The starting design is a 121-residue nanobody modelled against an ABM domain-containing protein from Actinomycetota. Residues are numbered sequentially along each chain, not by an antibody scheme.

Target: MSVMVILRFRGGADFGGRLQPAVDVLAAKPGFEGADVVQNLDEPDLWALVMRWKDVGSYRRALGGYESKVVVVPLLSEAVDEASAYDFPERVGENIPRAGG

Starting design: DVQLVESGGGLVQPGGSLRLSCAASGFTFDVLLIGWFRQAPGKEREFIGAIIGGDDIIYYEVSEKGRFTISRDNSKNTLYLQMNSLRPEDTAVYYCAALVLTERGYLKKYWGQGTLVTVSS

Here is the predicted structure of the unmutated complex.
Amino acid sequence: MSVMVILRFRGGADFGGRLQPAVDVLAAKPGFEGADVVQNLDEPDLWALVMRWKDVGSYRRALGGYESKVVVVPLLSEAVDEASAYDFPERVGENIPRAGG
Amino acid sequence: DVQLVESGGGLVQPGGSLRLSCAASGFTFDVLLIGWFRQAPGKEREFIGAIIGGDDIIYYEVSEKGRFTISRDNSKNTLYLQMNSLRPEDTAVYYCAALVLTERGYLKKYWGQGTLVTVSS
């Protein structure tokens, strides 16, 4: 069962092409399950990167390392400033066995 | 608390130079990126460049690489933006920002209040 990361970006018509190298780097990382680069139907300057990861840990580890720092992190810094990680409600709210520490 | 305070903005003639400073405090070691953005009147905020991962890796947007230089003072938590050969289109509020990846896996940005740079004859 996957965690979903939804990042939105303001950018022009070619912005989706700027996201593709970052997707390519992330697609090679353990726990990557898929990504879509999509555009808002009413606001063409609004883009979204929708990713699925095995778990939060795999996503966090994928952002480490030299290649991700050079290719991915700068583009993520351009995202709309909002919370981006989502999970299904049954995994977020109930019967989560691990206490954070 | 993380705090970012920009300074060094002002009025400058075309072709001139300015050095902006960002005084950072309250930082831990978990910062993915600290860098500079700008916002011209009526336009979206634009990424300029940053220092990545606390290392000496410096990233620039391609169009700004030749005129702007990002550096850090090792003895202080201070980030700099050296801007040379300034043009009227560089007129904007310049922001320092830090990007953190939270324990819950989302990105959080901390912003300074901004410093105004005006390039005009």
């Amino acid at each position: 069962m996957s965690v979903m990361v939804i990042l939105r970006f303001r950018g022009g018509a070619d912005f989706g092409g700027r996201l593709q190298p970052a997707v390519d780097v992330l697609a090679a990382k353990p726990g990557f399950e898929g990504a879509d680069v999509v555009q808002n139907l009413d606001e063409p300057d609004l883009w979204a990167l929708v990713m699925r990861w095995k778990d939060v840990g795999s996503y966090r580890r994928a952002l480490g390392g030299y290649e991700s720092k050079v290719v991915v992190v700068p583009l993520l810094s351009e995202a709309v400033d909002e919370a981006s990680a989502y999970d299904f409600p049954e995994r977020v709210g109930e019967n989560i066995p691990r206490a954070g520490g | 608390d993380v705090q970012l305070v920009e300074s060094g903005g002002g009025l400058v003639q075309p072709g001139g130079s300015l050095r902006l400073s960002c005084a950072a405090s309250g930082f831990t070691f978990d910062v993915l990126l600290i860098g500079w953005f700008r916002q011209a009147p009526g336009k979206e905020r634009e990424f300029i460049g940053a220092i990545i991962g606390g290392d000496d890796i410096i990233y620039y947007e391609v169009s700004e690489k030749g005129r702007f230089t990002i550096s850090r003072d090792n003895s202080k938590n201070t980030l700099y933006l050296q801007m040379n050969s300034l043009r009227p289109e560089d007129t904007a509020v310049y922001y320092c920002a830090a990007l953190v990846l939270t324990e819950r896996g989302y990105l959080k940005k901390y912003w300074g209040q901004g410093t105004l740079v005006t390039v005009s004859s």

The binder's L33, I52 and L99, with framework residues F37, F47 and Y59, cover a helical stretch of the target from K69 to E78. Binder D55 and E61 form salt bridges with target K69 and R18, while CDR3 reaches target R60 and the loop from A79 to A85. All structures and binding changes here are computed, not measured. Each step modifies the best design so far, the incumbent.

## Step 1: D55E/Y106N

Binder D55, in CDR2, pairs with target K69, and Y106, in CDR3, rests on target A83 and A85. According to the prediction, D55E/Y106N binds better than the starting design, and it becomes the incumbent.

E55 keeps the salt bridge. N106 keeps the packing and adds hydrogen bonds to the backbone of target S84 and A85. An amide suits exposed backbone, which plausibly explains the gain, although the two replacements are not separated.

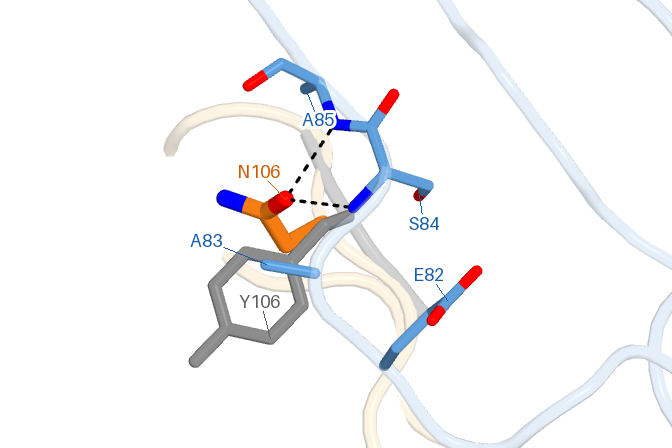
Y106N beside target E82, A83, S84 and A85, with the old side chain gray, the new one orange and target residues blue. Here and below, any dashes link polar atoms that lie close in one sampled model; only those that persist from model to model count as bonds in the text.

## Step 2: D30T/L32F

In CDR1, D30 grazes target R60, and L32 lightly touches target V73 and L76. The prediction is a worse binder, so the incumbent stays.

T30 makes no lasting contact, while F32 settles against target L63 and V73. Added packing is evidently not enough: the ring may crowd its surroundings, or losing the acid near target R60 may cost more.

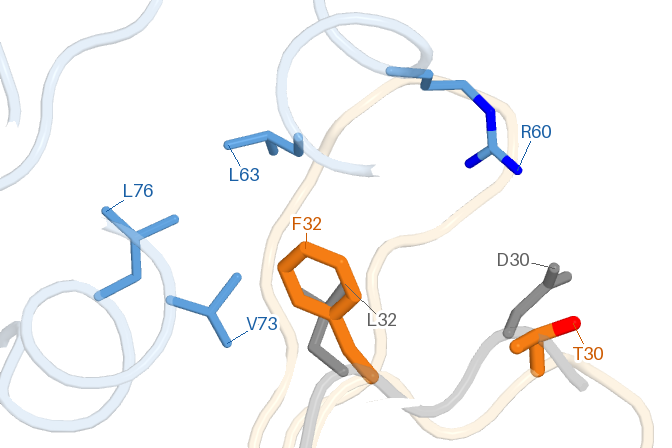
L32F and D30T with target R60, L63, V73 and L76.

## Step 3: T102D/G105S

In CDR3, T102 hydrogen-bonds through its backbone to target R60, and G105 skims target V56, Y59, S84 and A85. Versus the incumbent, this variant is expected to be the weaker binder and is dropped.

D102 keeps the backbone bond. S105 meets target V56 and Y59 and hydrogen-bonds to R60, and binder K109 gains a salt bridge with target D81. These gains do not explain the outcome; perhaps the loop needs a shape that glycine adopts more easily.

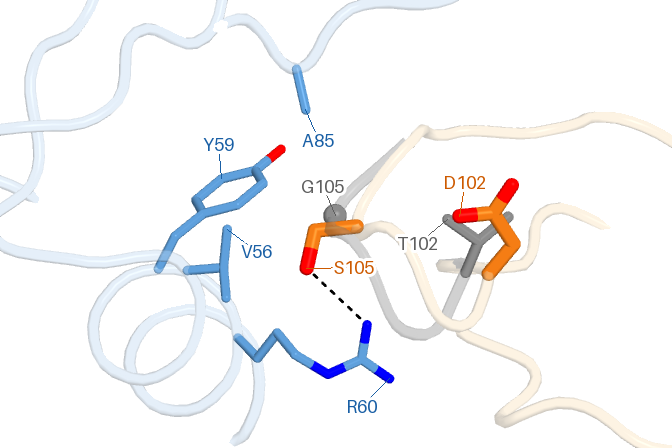
G105S and T102D with target V56, Y59, R60 and A85.

## Step 4: L99D/L107K

Both CDR3 leucines lie against target L76, and L99 also meets target S77. The computed expectation is that L99D/L107K leaves binding about unchanged, and the incumbent stands.

D99 retains only target S77. K107 touches target L7 and L76 and forms a backbone hydrogen bond with S84. Elsewhere, CDR3 loses hydrogen bonds to target R60 and A79 but gains one to D81 and packing on Y59. The changes may roughly cancel.

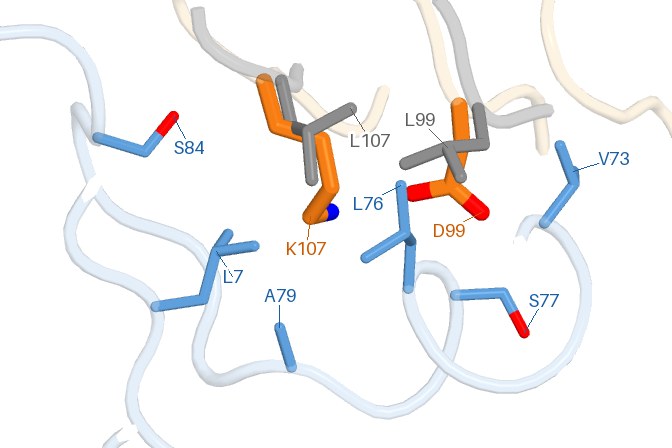
L107K and L99D with target L7, V73, L76, S77, A79 and S84.

## Step 5: T102D/E103I

Binder T102 has its backbone bond to target R60, and neighbouring E103 brushes target V56 and R60. The thing to know about T102D/E103I is that it weakens the predicted interaction, so it is discarded.

Both positions keep their contacts, and binder L101 picks up target Y59, which leaves the loss unexplained.

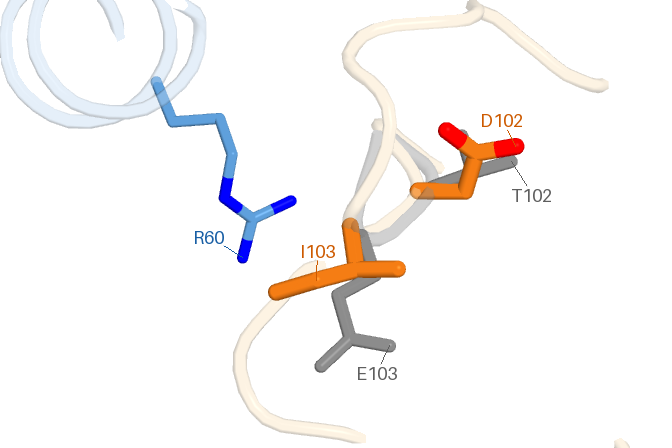
E103I and T102D beside target R60.

## Step 6: G105W/L107M

Binder G105 only skims the target around V56 and A85, while L107 sits on target L76. According to the prediction, G105W/L107M binds worse than the incumbent, which stays.

W105 spreads over target V56, R60, I96 and P97, M107 touches target Y59 and L76, and binder K109 pairs with target D81. However, binder L101 loses its backbone bond to target R60 and its packing on L63. The bulky indole may win its contacts by displacing the loop.

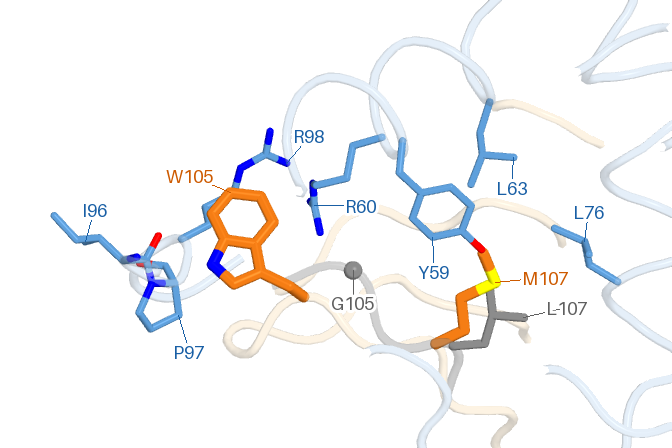
G105W and L107M with target Y59, R60, L63, L76, I96 and P97.

## Step 7: L99E/G105Y

Binder L99 covers target L76 and S77, and G105 lies just within reach of target V56 and Y59. L99E/G105Y is predicted to be a far worse binder and is set aside.

The modelled complex is too uncertain to yield contacts. A charge beside target L76 and a ring in place of glycine could each contribute, though step 4 shows that an acid at binder position 99 can be tolerated.

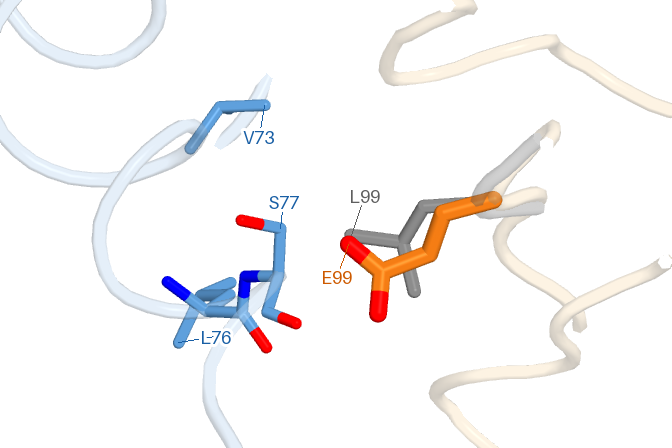
L99E with target V73, L76 and S77.

## Step 8: D30Q/L32R/N106F

Binder D30 grazes target R60, L32 grazes target V73 and L76, and N106 bonds to the backbone of target S84 and A85. Versus the incumbent, this variant is computed to be much the weaker binder, and nothing carries forward.

No reliable placement of the binder emerges. Phenylalanine cannot make the amide's hydrogen bonds, and arginine brings charge toward a hydrophobic patch, but both explanations remain inferences.

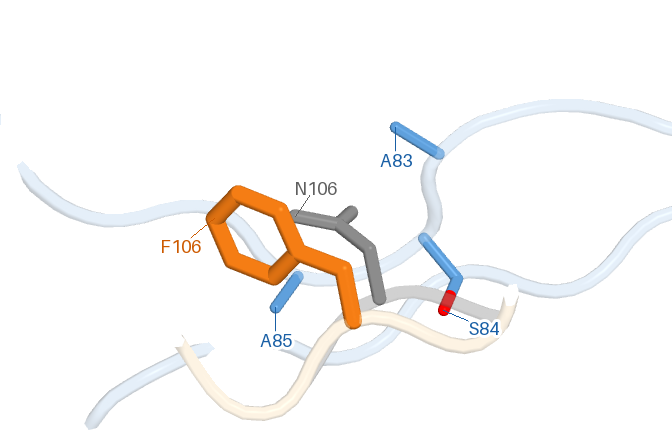
N106F with target A83, S84 and A85.

## Step 9: I52T/L99R/N106Q

In CDR2, I52 touches target K69, V73 and P74. Binder L99 covers target L76 and S77, and N106 holds target A83 to A85. The expectation is that these replacements leave binding about the same, so the incumbent remains.

T52 keeps only target K69. R99 gives up target L76 but hydrogen-bonds to the backbone of S77 and A79, and Q106 reproduces the asparagine's contacts. New polar bonds, including one from the backbone of binder G53 to target K69, may offset the lost hydrophobic packing.

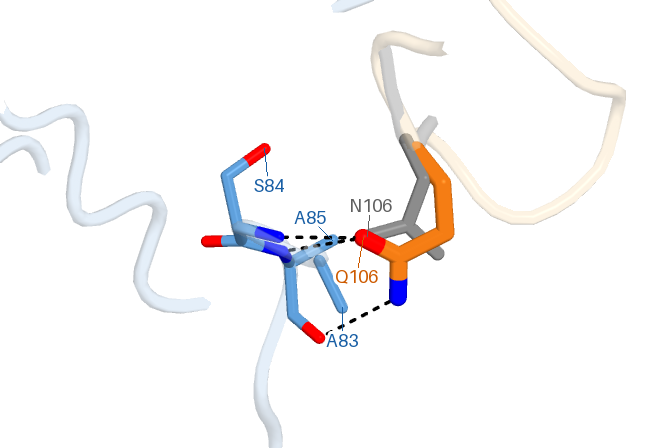
N106Q with target A83, S84 and A85.

## Step 10: E55D/L101I/E103L

Binder E55 pairs with target K69. In CDR3, L101 lies against target R60 and L63, with a backbone bond to R60, and E103 brushes target V56 and R60. Together, these replacements leave the predicted interaction essentially alone and are not kept.

D55 has no stable contact, I101 retains only packing on target R60, and L103 reaches target P97. That new hydrophobic contact may compensate for the losses.

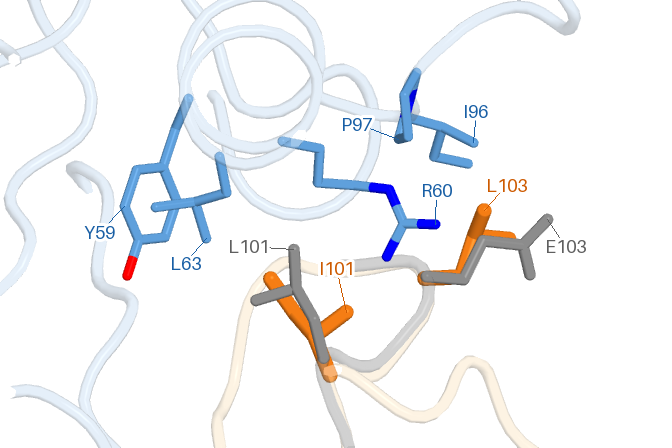
L101I and E103L with target Y59, R60, L63, I96 and P97.

## Step 11: L32F/R104T/K108T

All three binder residues make only glancing contact: L32 with target V73 and L76, R104 with target V56, A85, V92, N95 and I96, and K108 with target D81. According to the prediction, the variant binds worse than the incumbent, and it is dropped.

F32 again meets target L63 and V73, T104 no longer reaches target V92 to I96, and T108 loses touch. Binder I57 and L99 also come off target V70 and L76, respectively. As in step 2, the ring may disturb the fit, though removing two positive charges could also matter.

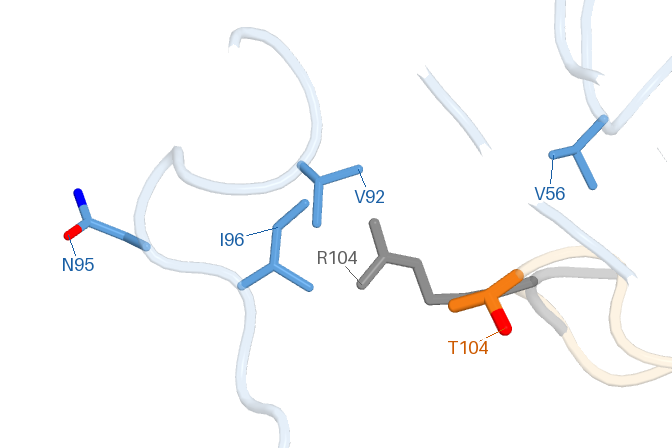
R104T with target V56, V92, N95 and I96.

## Step 12: L101D/L107H

Binder L101 contacts target R60 and L63, and L107 contacts target L76. The prediction for L101D/L107H is no real change in binding, and the incumbent stands.

D101 trades the backbone bond and target L63 for a salt bridge with R60. H107 keeps target L76, and both packs against and hydrogen-bonds to target Y59. Polar residues seem acceptable here when they find partners.

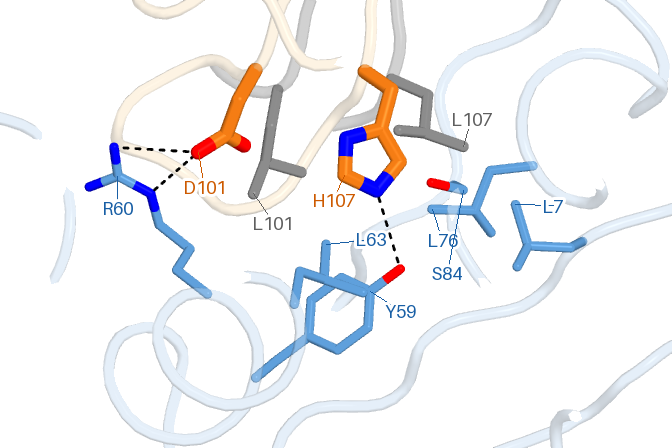
L107H and L101D with target L7, Y59, R60, L63, L76 and S84.

## Step 13: L99F/R104Y

Binder L99 sits on target L76 and S77, while R104 loosely borders target V56, A85 and the V92 to I96 region. Versus the incumbent, L99F/R104Y is modelled as a far weaker binder and is discarded.

F99 keeps only target S77, and Y104 lies on target P97. Binder L33 loses target S77, and binder I57 loses target V70. A rigid ring at position 99 may push the binder off the helical surface, though the loss of R104 may share the blame.

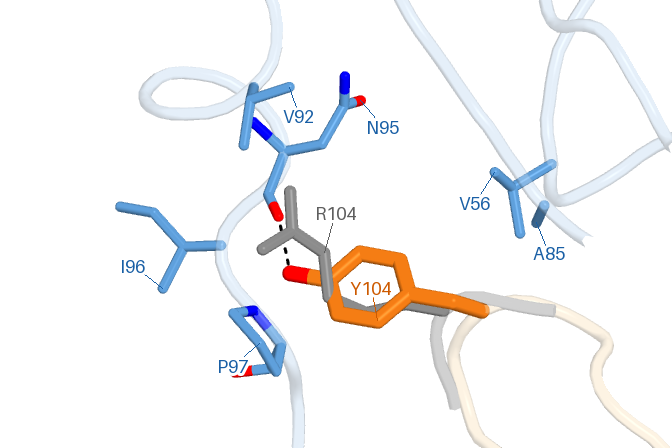
R104Y with target V56, A85, V92, N95, I96 and P97.

## Step 14: T102D/K108T

Binder T102 bonds to target R60, and K108 just reaches target D81. The computed expectation is that T102D/K108T leaves binding roughly unchanged, so neither is kept.

D102 preserves the backbone bond, T108 has no lasting contact, and binder N106 loses its packing on target A85. This tolerance suggests, without proving, that the other replacements account for the losses in steps 3, 5 and 11.

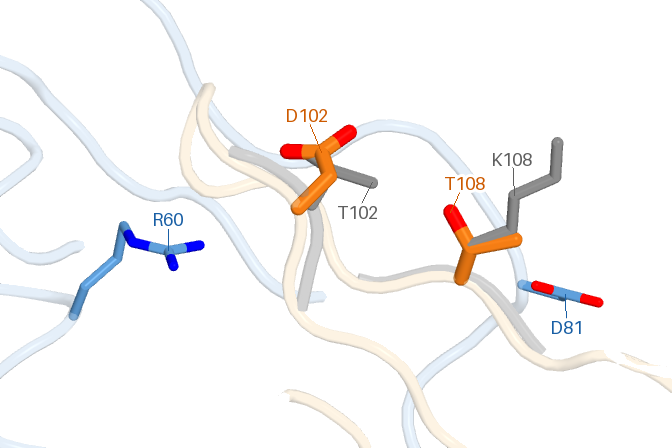
T102D and K108T with target R60 and D81.

## Step 15: G105L/K109H

Binder G105 skims target V56, Y59, S84 and A85. Binder K109 hydrogen-bonds to the backbone of target S77 and A79 and leans on D81. The point about G105L/K109H is that it weakens the modelled interaction, so the incumbent stays.

L105 presses on target V56 and R60. H109 keeps target S77 and makes a backbone bond with D81, but loses A79. Histidine's shorter reach may matter, and once again a side chain at position 105 accompanies a loss.

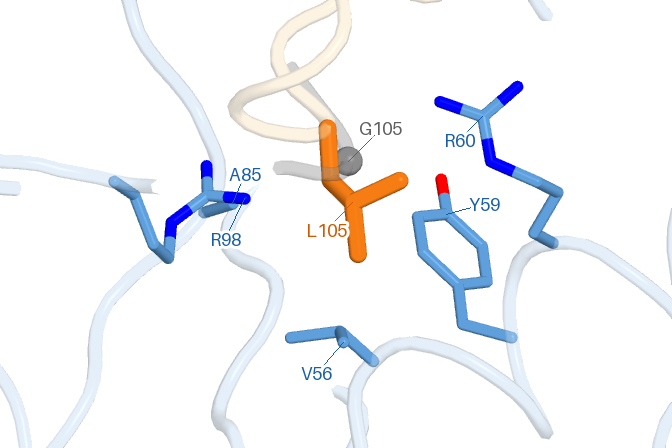
G105L with target V56, Y59, R60, A85 and R98.

## Step 16: I52V/D56G/E103L

Binder I52 touches target K69, V73 and P74. Binder D56, also in CDR2, has no stable contact, and E103 brushes target V56 and R60. According to the prediction, this variant binds better than the incumbent, and it takes over.

V52 keeps target K69 and V73, G56 stays out of contact, and L103 only grazes target V56, R60 and R98. The contacts do not explain the gain. Glycine might relax CDR2, or shedding two acids might help.

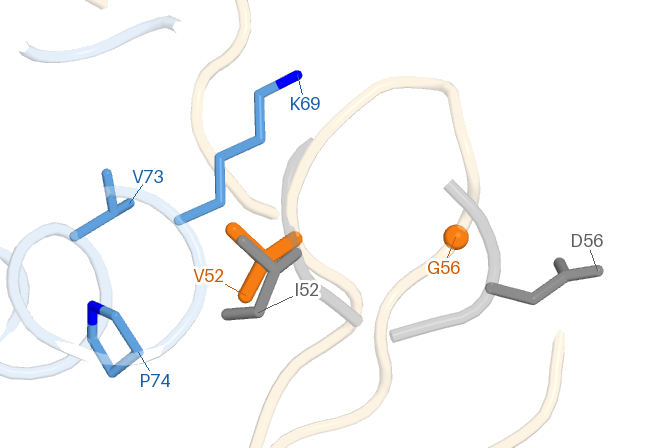
I52V and D56G with target K69, V73 and P74.

## Step 17: D30E/L101I

In the new incumbent, binder D30 forms a salt bridge with target R60. Binder L101 lies against target R60 and L63, with a backbone bond to R60. D30E/L101I gives a better predicted binder and is carried forward.

E30 keeps the salt bridge. I101 packs against target Y59 and R60, giving up L63 and the backbone bond, and binder I57 loses target V70. The longer acid and the branched isoleucine may fit better around target R60. Neither can take sole credit, and L101I also appears in the neutral step 10.

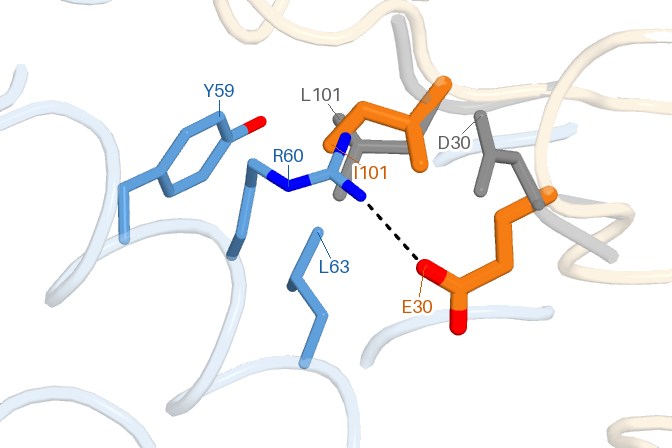
L101I and D30E with target Y59, R60 and L63.

## What the target wants

The best design overall is D30E/I52V/D55E/D56G/L101I/E103L/Y106N, accumulated in steps 1, 16 and 17. It is predicted to bind far better than the start, with a confidently modelled interface.

Final design: DVQLVESGGGLVQPGGSLRLSCAASGFTFEVLLIGWFRQAPGKEREFIGAIVGGEGIIYYEVSEKGRFTISRDNSKNTLYLQMNSLRPEDTAVYYCAALVITLRGNLKKYWGQGTLVTVSS

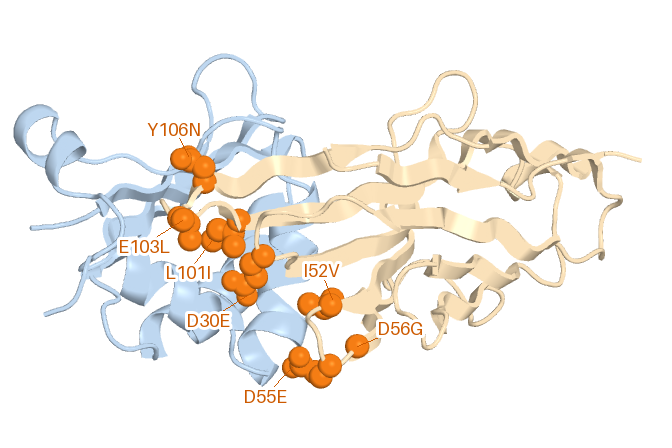
The whole final complex, with the target pale blue, the binder pale orange and side chains that differ from the start as orange spheres.

The predictions favor a hydrophobic centre, with binder L33, F37, F47, V52, I57, Y59, L99 and L107 covering the target's helical surface from Y66 to E78. Around it they favor acids facing basic residues: binder E30, E55 and E61 pair with target R60, K69 and R18, respectively.

In CDR3, they favor side chains that hydrogen-bond to the target's backbone: an amide at 106 for target S84 and A85, lysine at 109 for target S77 and A79, and arginine at 104 for target V92. Aliphatic binder residues complete the fit, I101 against target Y59 and R60, and L103 against target P97.

Because replacements always come in groups, the cautions rest on patterns. The predictions favor keeping binder G105, since every variant that replaces it fares worse, and likewise L32 and R104. They disfavor combinations with phenylalanine at 99 or 106 or glutamate at 99, although position 99 tolerates aspartate or arginine in other combinations. Extra contacts from a larger side chain are no guarantee of better predicted binding, especially when neighbouring residues lose theirs.